Client: The target is a PqqD family protein from Gemmatimonadota: MLPRPSESAIFRALPEGGVLFSTTSEVYFGVNTVGARIWELLPPATRTFDELCAALVADYSDVSAEVVRGDARRFLEQLAANGLVTPPRPEDDASDATRP

The starting nanobody is: QVQLVESGGGLVQAGGSLRLSCAASGNLSNIKSVGWYRQTPGSQRELVATIAARNGVLAGNTNYVDSVKGRFTISGDNAKNTVYLQMSSLKPEDTAVYYCNLVKDGTPLMQWASYWGQGTQVTVSS

The predicted pose of the binder on its target:
């Protein structure tokens, strides 16, 4: 499962990519067009890392799938390290008794 | 990540001097530049001075807005992780909140990160 955008993250698209702002840390982050696209593809647009990578491969047909996966994984790690995304819920918690 | 704490502001008479300090802490790798900005109520933040990193230390090129050239000097003390703004020949129009800004270089997808301090008030009386 992919992490979700944090409620404390604000994204503003720009022609060359975008800016992410963390309201909790008050830090601004610049992203390029690929980073902006990954941000847009986060849940609910896609559910899994494989789905996200498939969408990116479709968007960037002149780049190998292995490079796409590597870049996406590293970017997601950076988003998490900077508090811009929340971790996905554990699968067992999602199927917990709190659901009928 | 990075915390910036400004100090050294206060009330000063026109023609006087102040030295602002910006103490940085946290993860200080990959610094691209540090700068001072100022803001009056109802206006956008204005660049005052910047100092670039060179070989991992704040000793690169400096840049100043025209209105402060010859009066203000930005410098770094890398041993203390501190950037200074030495202000002299202060004028009432220099009255503002002064903010420290630190920019880190990033990766191709997340190209930069920009950090701000809380600001320090400078008031220049006539």
């Amino acid at each position: 499962m992919l992490p979700r955008p944090s409620e404390s993250a604000i994204f503003r698209a720009l022609p060359e990519g975008g800016v992410l702002f963390s309201t909790t840390s008050e830090v601004y982050f610049g992203v390029n067009t690929v980073g902006a696209r990954i941000w847009e593809l986060l849940p609910p647009a896609t559910r899994t890392f494989d789905e996200l990578c498939a969408a990116l491969v479709a968007d960037y047909s002149d780049v190998s799938a292995e490079v796409v996966r590597g870049d996406a994984r590293r970017f997601l790690e950076q988003l998490a390290a900077n508090g811009l995304v929340t971790p996905p819920r554990p699968e067992d918690d999602a199927s917990d008794a709190t659901r009928p | 990540q990075v915390q910036l704490v400004e100090s050294g502001g206060g009330l000063v008479q026109a023609g006087g001097s102040l030295r602002l300090s910006c103490a940085a802490s946290g993860n200080l790798s990959n610094i691209k530049s540090v700068g001072w900005y100022r803001q009056t109520p109802g206006s956008q933040r204005e660049l005052v001075a910047t100092i670039a990193a060179r070989n991992g230390v704040l000793a690169g090129n400096t840049n100043y807005v025209d209105s402060v050239k010859g009066r203000f000097t930005i410098s770094g003390d890398n041993a203390k992780n501190t950037v200074y703004l030495q202000m002299s020949s202060l004028k009432p129009e220099d009255t503002a909140v002064y903010y420290c800004n630190l920019v880190k270089d990033g990766t191709p997808l997340m190209q930069w990160a920009s950090y701000w301090g809380q600001g320090t008030q400078v008031t220049v009386s006539s």

Consultant: Every structure and change in binding described here is predicted, not measured.

Client: Numbering each chain sequentially, the first trial makes L109→I and S114→M in the binder's CDR3 loop. What happens?

Consultant: The modelled interaction gets stronger, and this becomes the running best. Both positions keep their backbone hydrogen bonds, 109 to target N32 and 114 to target Y28. Like leucine, isoleucine rests against target V34, D71 and F75, but it also nestles against N32. Branching nearer the backbone may suit this site, though either substitution could be responsible.

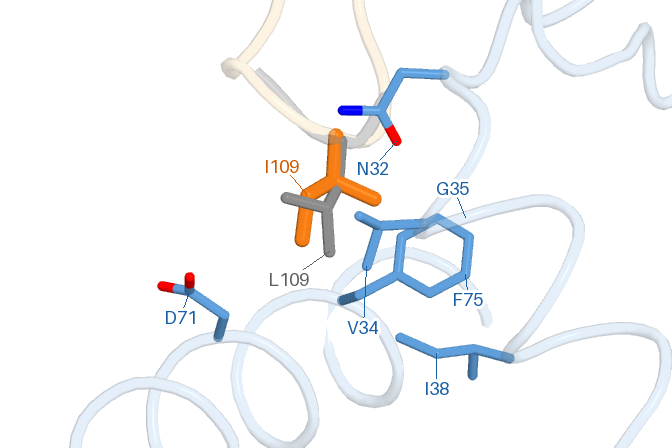
L109→I beside target N32, V34, D71 and F75, with the old side chain gray, the new one orange and target residues blue. Dashes in these pictures mark polar contacts in a single prediction; a bond that most other predictions lack is treated as absent in the text.

Client: What about G106→L and P108→E, also in CDR3?

Consultant: The modelled interface improves, so both are carried forward. Leucine grazes target Q78, where glycine had no stable contact, and glutamate keeps proline's backbone hydrogen bond to target N32. Such small differences hardly explain the gain.

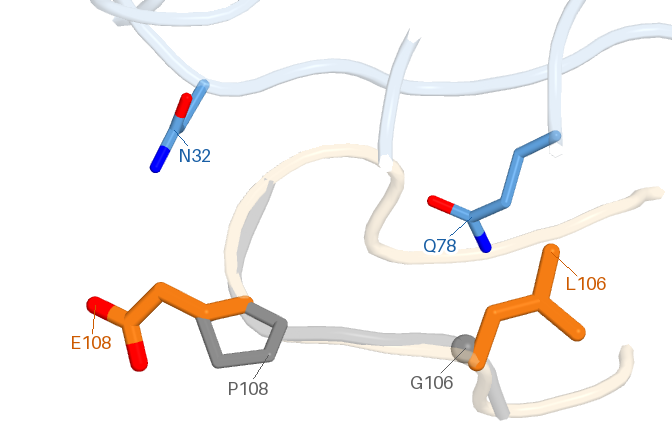
P108→E and G106→L with target N32 and Q78.

Client: And I109→L with M114→S?

Consultant: The modelled interaction gets much weaker, so I109 and M114 stay. The backbone bonds survive, but leucine trades packing against target N32 for target G35. This reversal supports the earlier pair without separating its members.

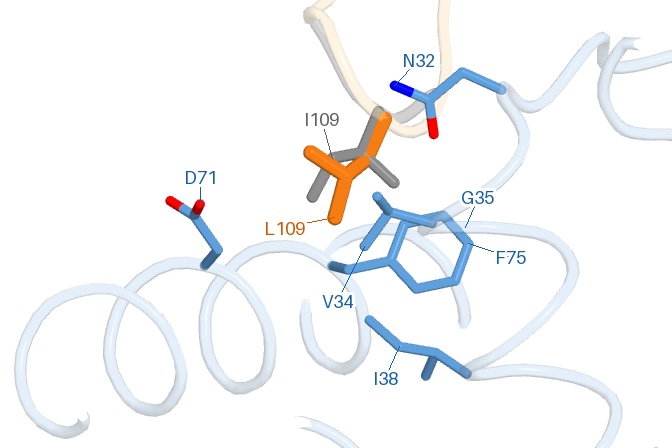
I109→L among target N32, V34, G35 and F75.

Client: How do L106→Q and Y115→G, both in CDR3, fare?

Consultant: The modelled interface deteriorates sharply, and the binder cannot be placed reliably, leaving its new contacts unknown. Glycine removes the ring that lay against target V27 and loosens the backbone, which may contribute.

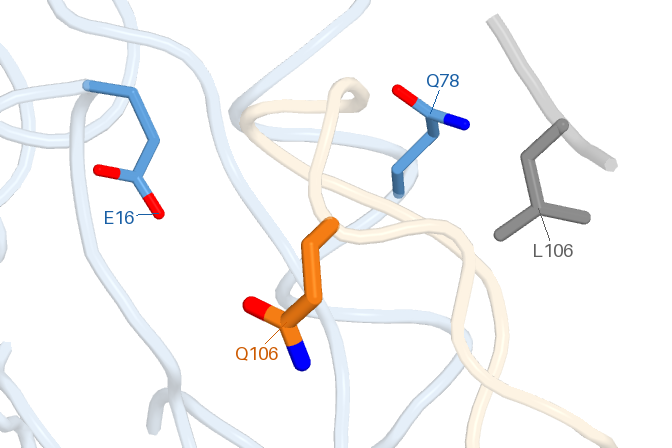
L106→Q laid onto the earlier design's pose, with target E16 and Q78.

Client: What comes of L106→Q, W112→F and M114→I?

Consultant: A much weaker modelled interaction, with no dependable bound structure. The binder's W112 sits against target V19, Y28, F29 and G30. A smaller ring might cover that largely hydrophobic patch poorly, but three substitutions share this result.

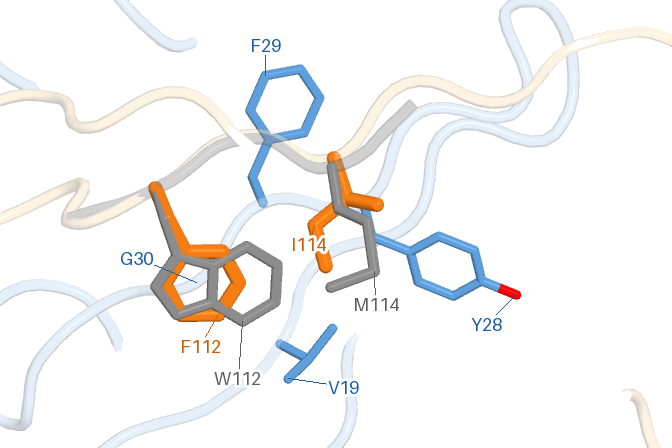
W112→F and M114→I with target V19, Y28, F29 and G30.

Client: Suppose A52→G in CDR2 joins D105→E and Y115→K in CDR3.

Consultant: The modelled interface improves, and all three enter the running best. Tyrosine touched only target V27, whereas lysine lies along target E26 and V27 and hydrogen-bonds to the S25 backbone. Its long stem and positive tip plausibly suit this partly acidic spot. Binder Q1, T107 and M114 also gain packing against target S25, Q78 and Y28, respectively. Positions 52 and 105 make no lasting contact before or after, though indirect effects remain possible.

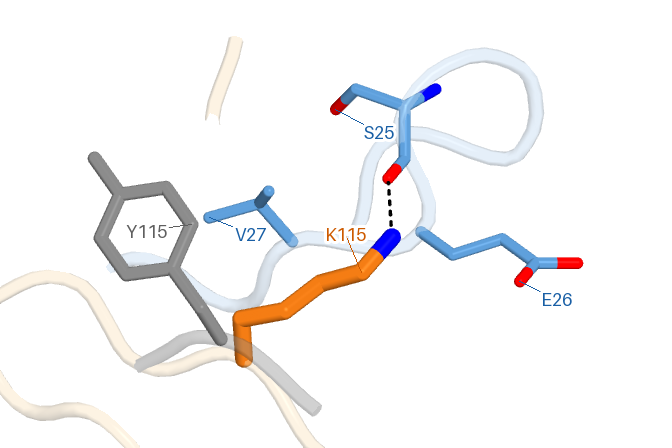
Y115→K beside target S25, E26 and V27.

Client: What do L106→V and I109→L do?

Consultant: They make the modelled interaction far weaker. Valine still brushes target Q78, while leucine keeps the backbone bond to target N32 but stops packing against it. The contacts don't account for so large a loss.

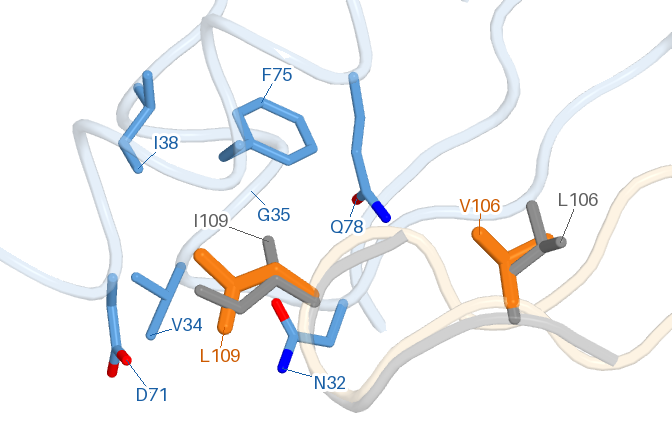
I109→L and L106→V with target N32, V34, F75 and Q78.

Client: And E108→G with I109→L?

Consultant: The modelled interface is essentially unchanged, and the running best stands. Glycine loses the hydrogen bond to target N32, but here leucine packs against both target N32 and G35. Binder T107 exchanges its packing and hydrogen bond with target Q78 for a backbone bond. Perhaps a more flexible neighbor helps accommodate leucine.

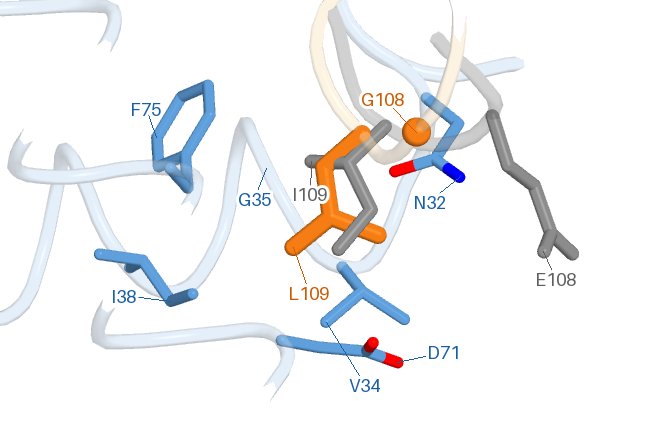
I109→L and E108→G with target N32, V34, G35 and F75.

Client: How about L106→G, I109→F and K115→H?

Consultant: The modelled interface deteriorates greatly. Phenylalanine loses packing against target N32, glycine no longer reaches target Q78, and histidine keeps target V27 but gives up S25 and E26. Binder Q1 and M114 also lose their packing against target S25 and Y28. These losses may add up.

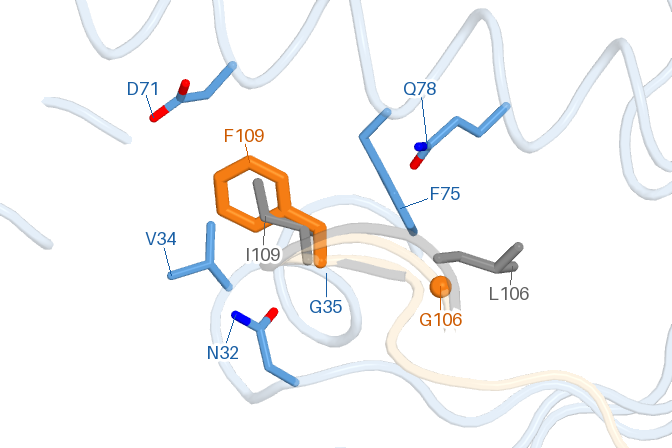
I109→F and L106→G with target N32, V34, F75 and Q78.

Client: What follows from T107→N, I109→Q and W112→L?

Consultant: The modelled interaction gets much weaker, and the binder's placement is uncertain. Glutamine brings a polar group where isoleucine met target V34 and F75, and leucine lacks tryptophan's broad face. Asparagine may also fail to reproduce threonine's hydrogen bond to target Q78.

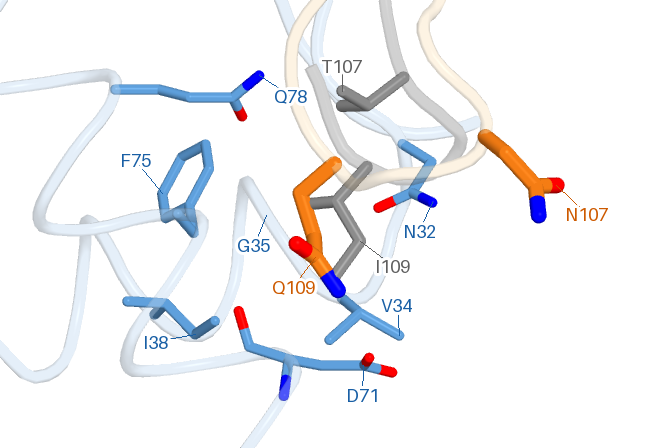
I109→Q and T107→N with target V34, D71, F75 and Q78.

Client: And M110→Q with W112→F?

Consultant: Again the modelled interface deteriorates severely, leaving no trustworthy arrangement. The binder's M110 fits against target F29, F75, Q78 and L79. That mostly nonpolar site probably suits methionine better than an amide, although the smaller ring at 112 could also be responsible.

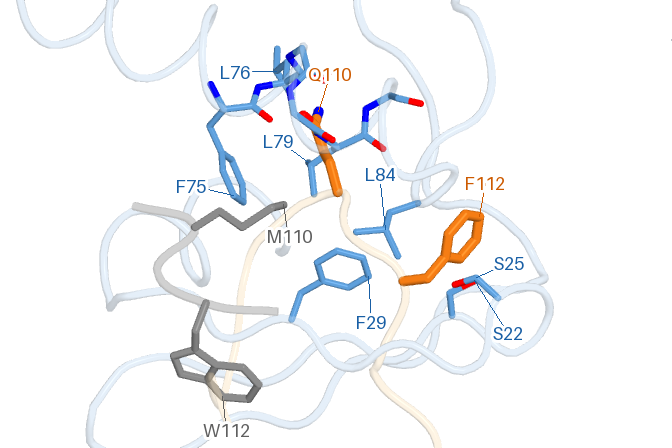
M110→Q and W112→F laid onto the earlier design's pose, with target F29, F75, Q78 and L79.

Client: What is the effect of Q111→N and M114→F?

Consultant: The modelled interaction gets weaker. Both backbone bonds persist, and phenylalanine still leans on target Y28, but the shorter asparagine loses contact with target N32. The binder's framework residue W116 also parts from Y28. A new contact between binder M110 and target V31 apparently doesn't compensate.

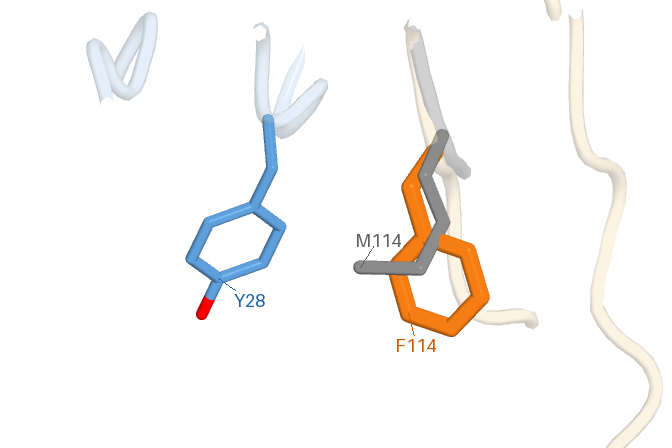
M114→F beside target Y28.

Client: What about T107→N and A113→G?

Consultant: The modelled interface deteriorates steeply, and no reliable complex emerges. Glycine removes the methyl group that met target F29 and may loosen the backbone pairing on either side. Asparagine could also disturb the contact with target Q78.

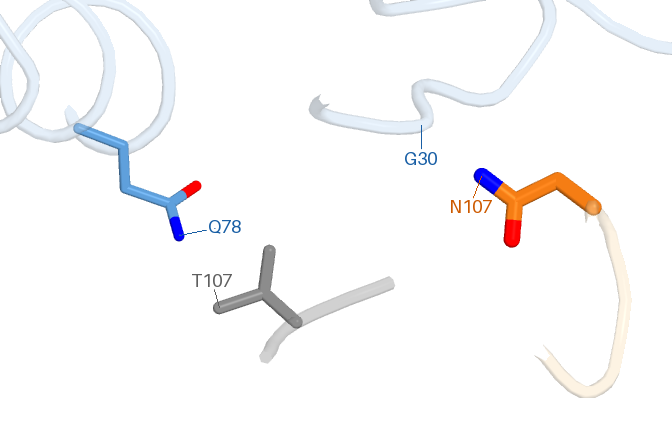
T107→N laid onto the earlier design's pose, with target G30 and Q78.

Client: And L106→T with W112→Y?

Consultant: The modelled interaction gets far weaker, with the new contacts unresolved. Tyrosine is aromatic, but it may not span target V19, Y28, F29 and G30 as tryptophan does. Threonine's share of the loss is unknown.

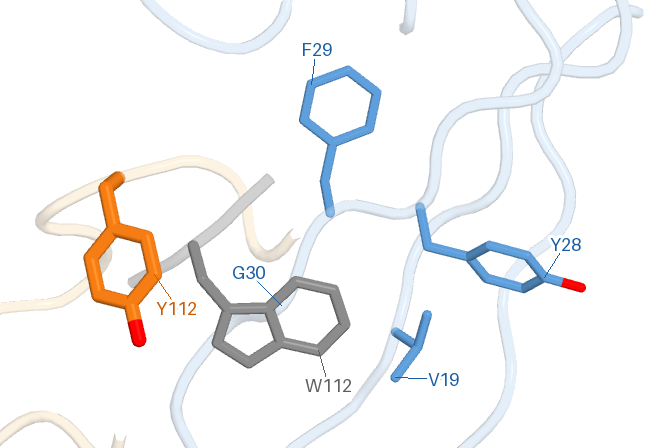
W112→Y with target V19, Y28, F29 and G30.

Client: How does L106→I with I109→L compare?

Consultant: The modelled interface deteriorates. Position 106 still skims target Q78, and leucine loses packing against target N32. The loss is smaller than in the otherwise identical valine trial, suggesting that 106 tolerates the larger isoleucine better.

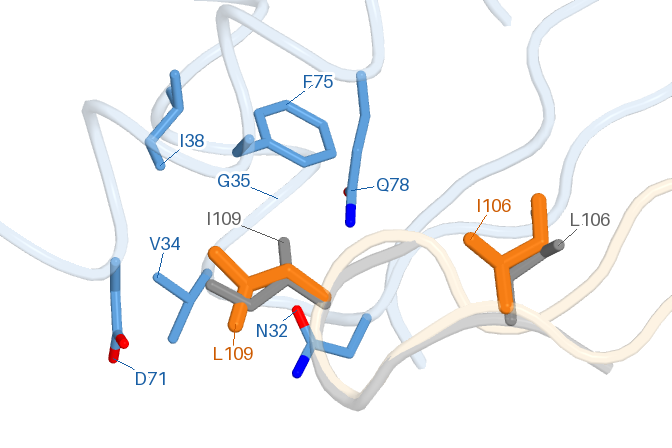
I109→L and L106→I with target N32, V34, F75 and Q78.

Client: What happens with L106→N, E108→F and M114→L?

Consultant: The modelled interaction weakens greatly, and the binding geometry is unclear. The replaced residues met target Q78, N32 and Y28, respectively. Branched leucine might fit Y28 less well than flexible methionine, but no single cause can be identified.

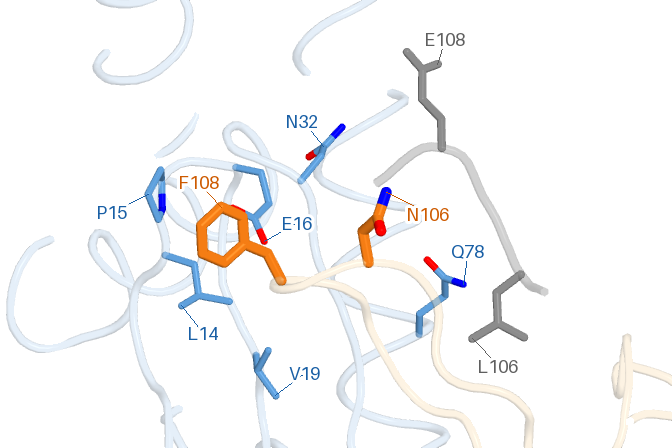
E108→F and L106→N laid onto the earlier design's pose, with target E16, V19, N32 and Q78.

Client: And L106→R, Q111→D and A113→V?

Consultant: The modelled interface deteriorates badly, without a credible placement. Two new charges arrive where the binder met target Q78 and N32, and valine may crowd target F29 where alanine fitted. Any of these could matter.

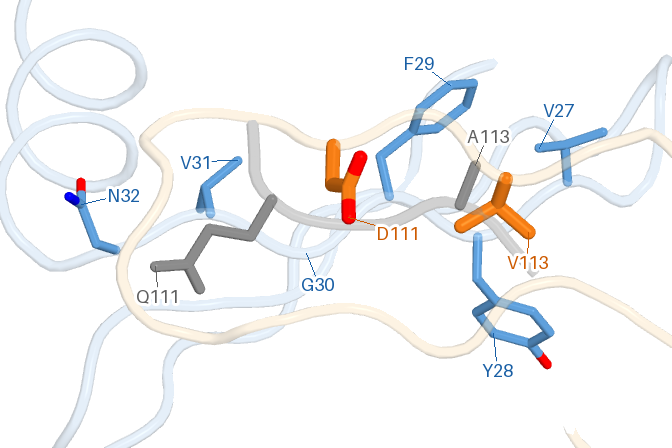
A113→V and Q111→D with target F29, G30 and N32.

Client: What do L106→I, W112→H and K115→R give?

Consultant: A far weaker modelled interaction, too uncertain in structure to show contacts. Histidine is smaller and more polar than tryptophan, probably a poor match for target V19 and F29. Arginine keeps the charge but may not reproduce lysine's bond to target S25.

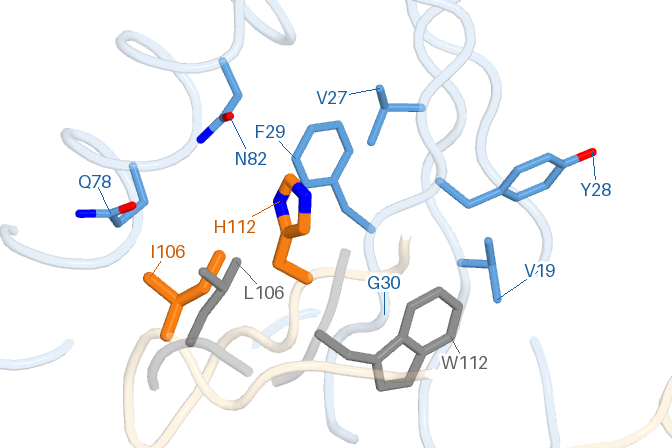
W112→H and L106→I with target V19, Y28, F29 and Q78.

Client: How about M110→S and K115→S?

Consultant: The modelled interface deteriorates sharply, and the binder has no convincing position. Serine is probably too short either to fill methionine's site beside target F29, F75 and L79 or to match lysine's reach along target S25 to V27.

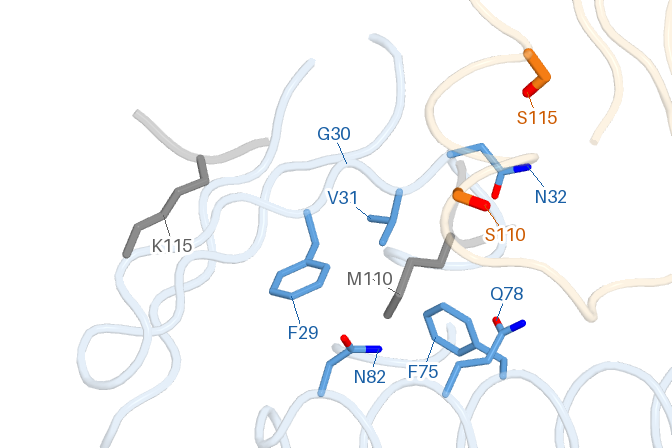
M110→S and K115→S with target F29, F75 and Q78.

Client: Which design is best overall?

Consultant: The running best from the sixth trial, whose modelled interaction is much stronger than the starting design's. It carries A52→G, D105→E, G106→L, P108→E, L109→I, S114→M and Y115→K: QVQLVESGGGLVQAGGSLRLSCAASGNLSNIKSVGWYRQTPGSQRELVATIGARNGVLAGNTNYVDSVKGRFTISGDNAKNTVYLQMSSLKPEDTAVYYCNLVKELTEIMQWAMKWGQGTQVTVSS

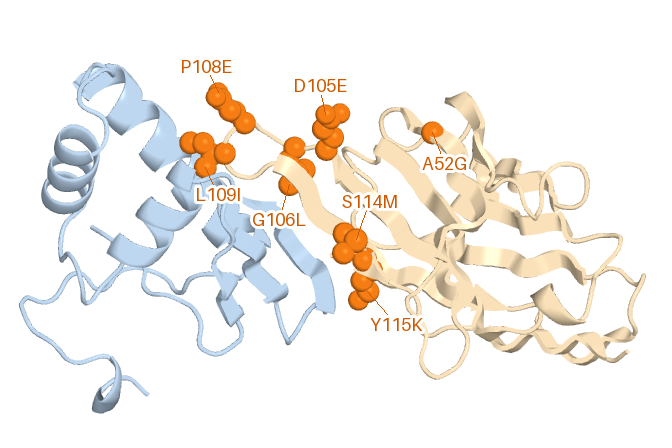
The whole final complex, with the target pale blue, the binder pale orange and side chains that differ from the start as orange spheres.

Client: So what does this target want from a binder?

Consultant: The predictions favor a CDR3 running alongside the target's strand, with binder 109, 111, 112 and 114 pairing backbone to backbone with target N32, G30 and Y28. Hydrophobic side chains accompany that pairing: isoleucine at 109 against target V34 and F75, methionine at 110 against F29, F75 and L79, tryptophan at 112 across V19 and Y28 to G30, a small alanine at 113, and methionine at 114.

Around these, they favor threonine at 107 for target Q78, glutamine at 111 for target N32, and lysine at 115 for target S25 to V27. They generally disfavor designs that shrink W112, make 109 or 110 polar, resize A113 or put a tiny residue at 115. Because substitutions always come in groups here, each single-position preference remains an inference.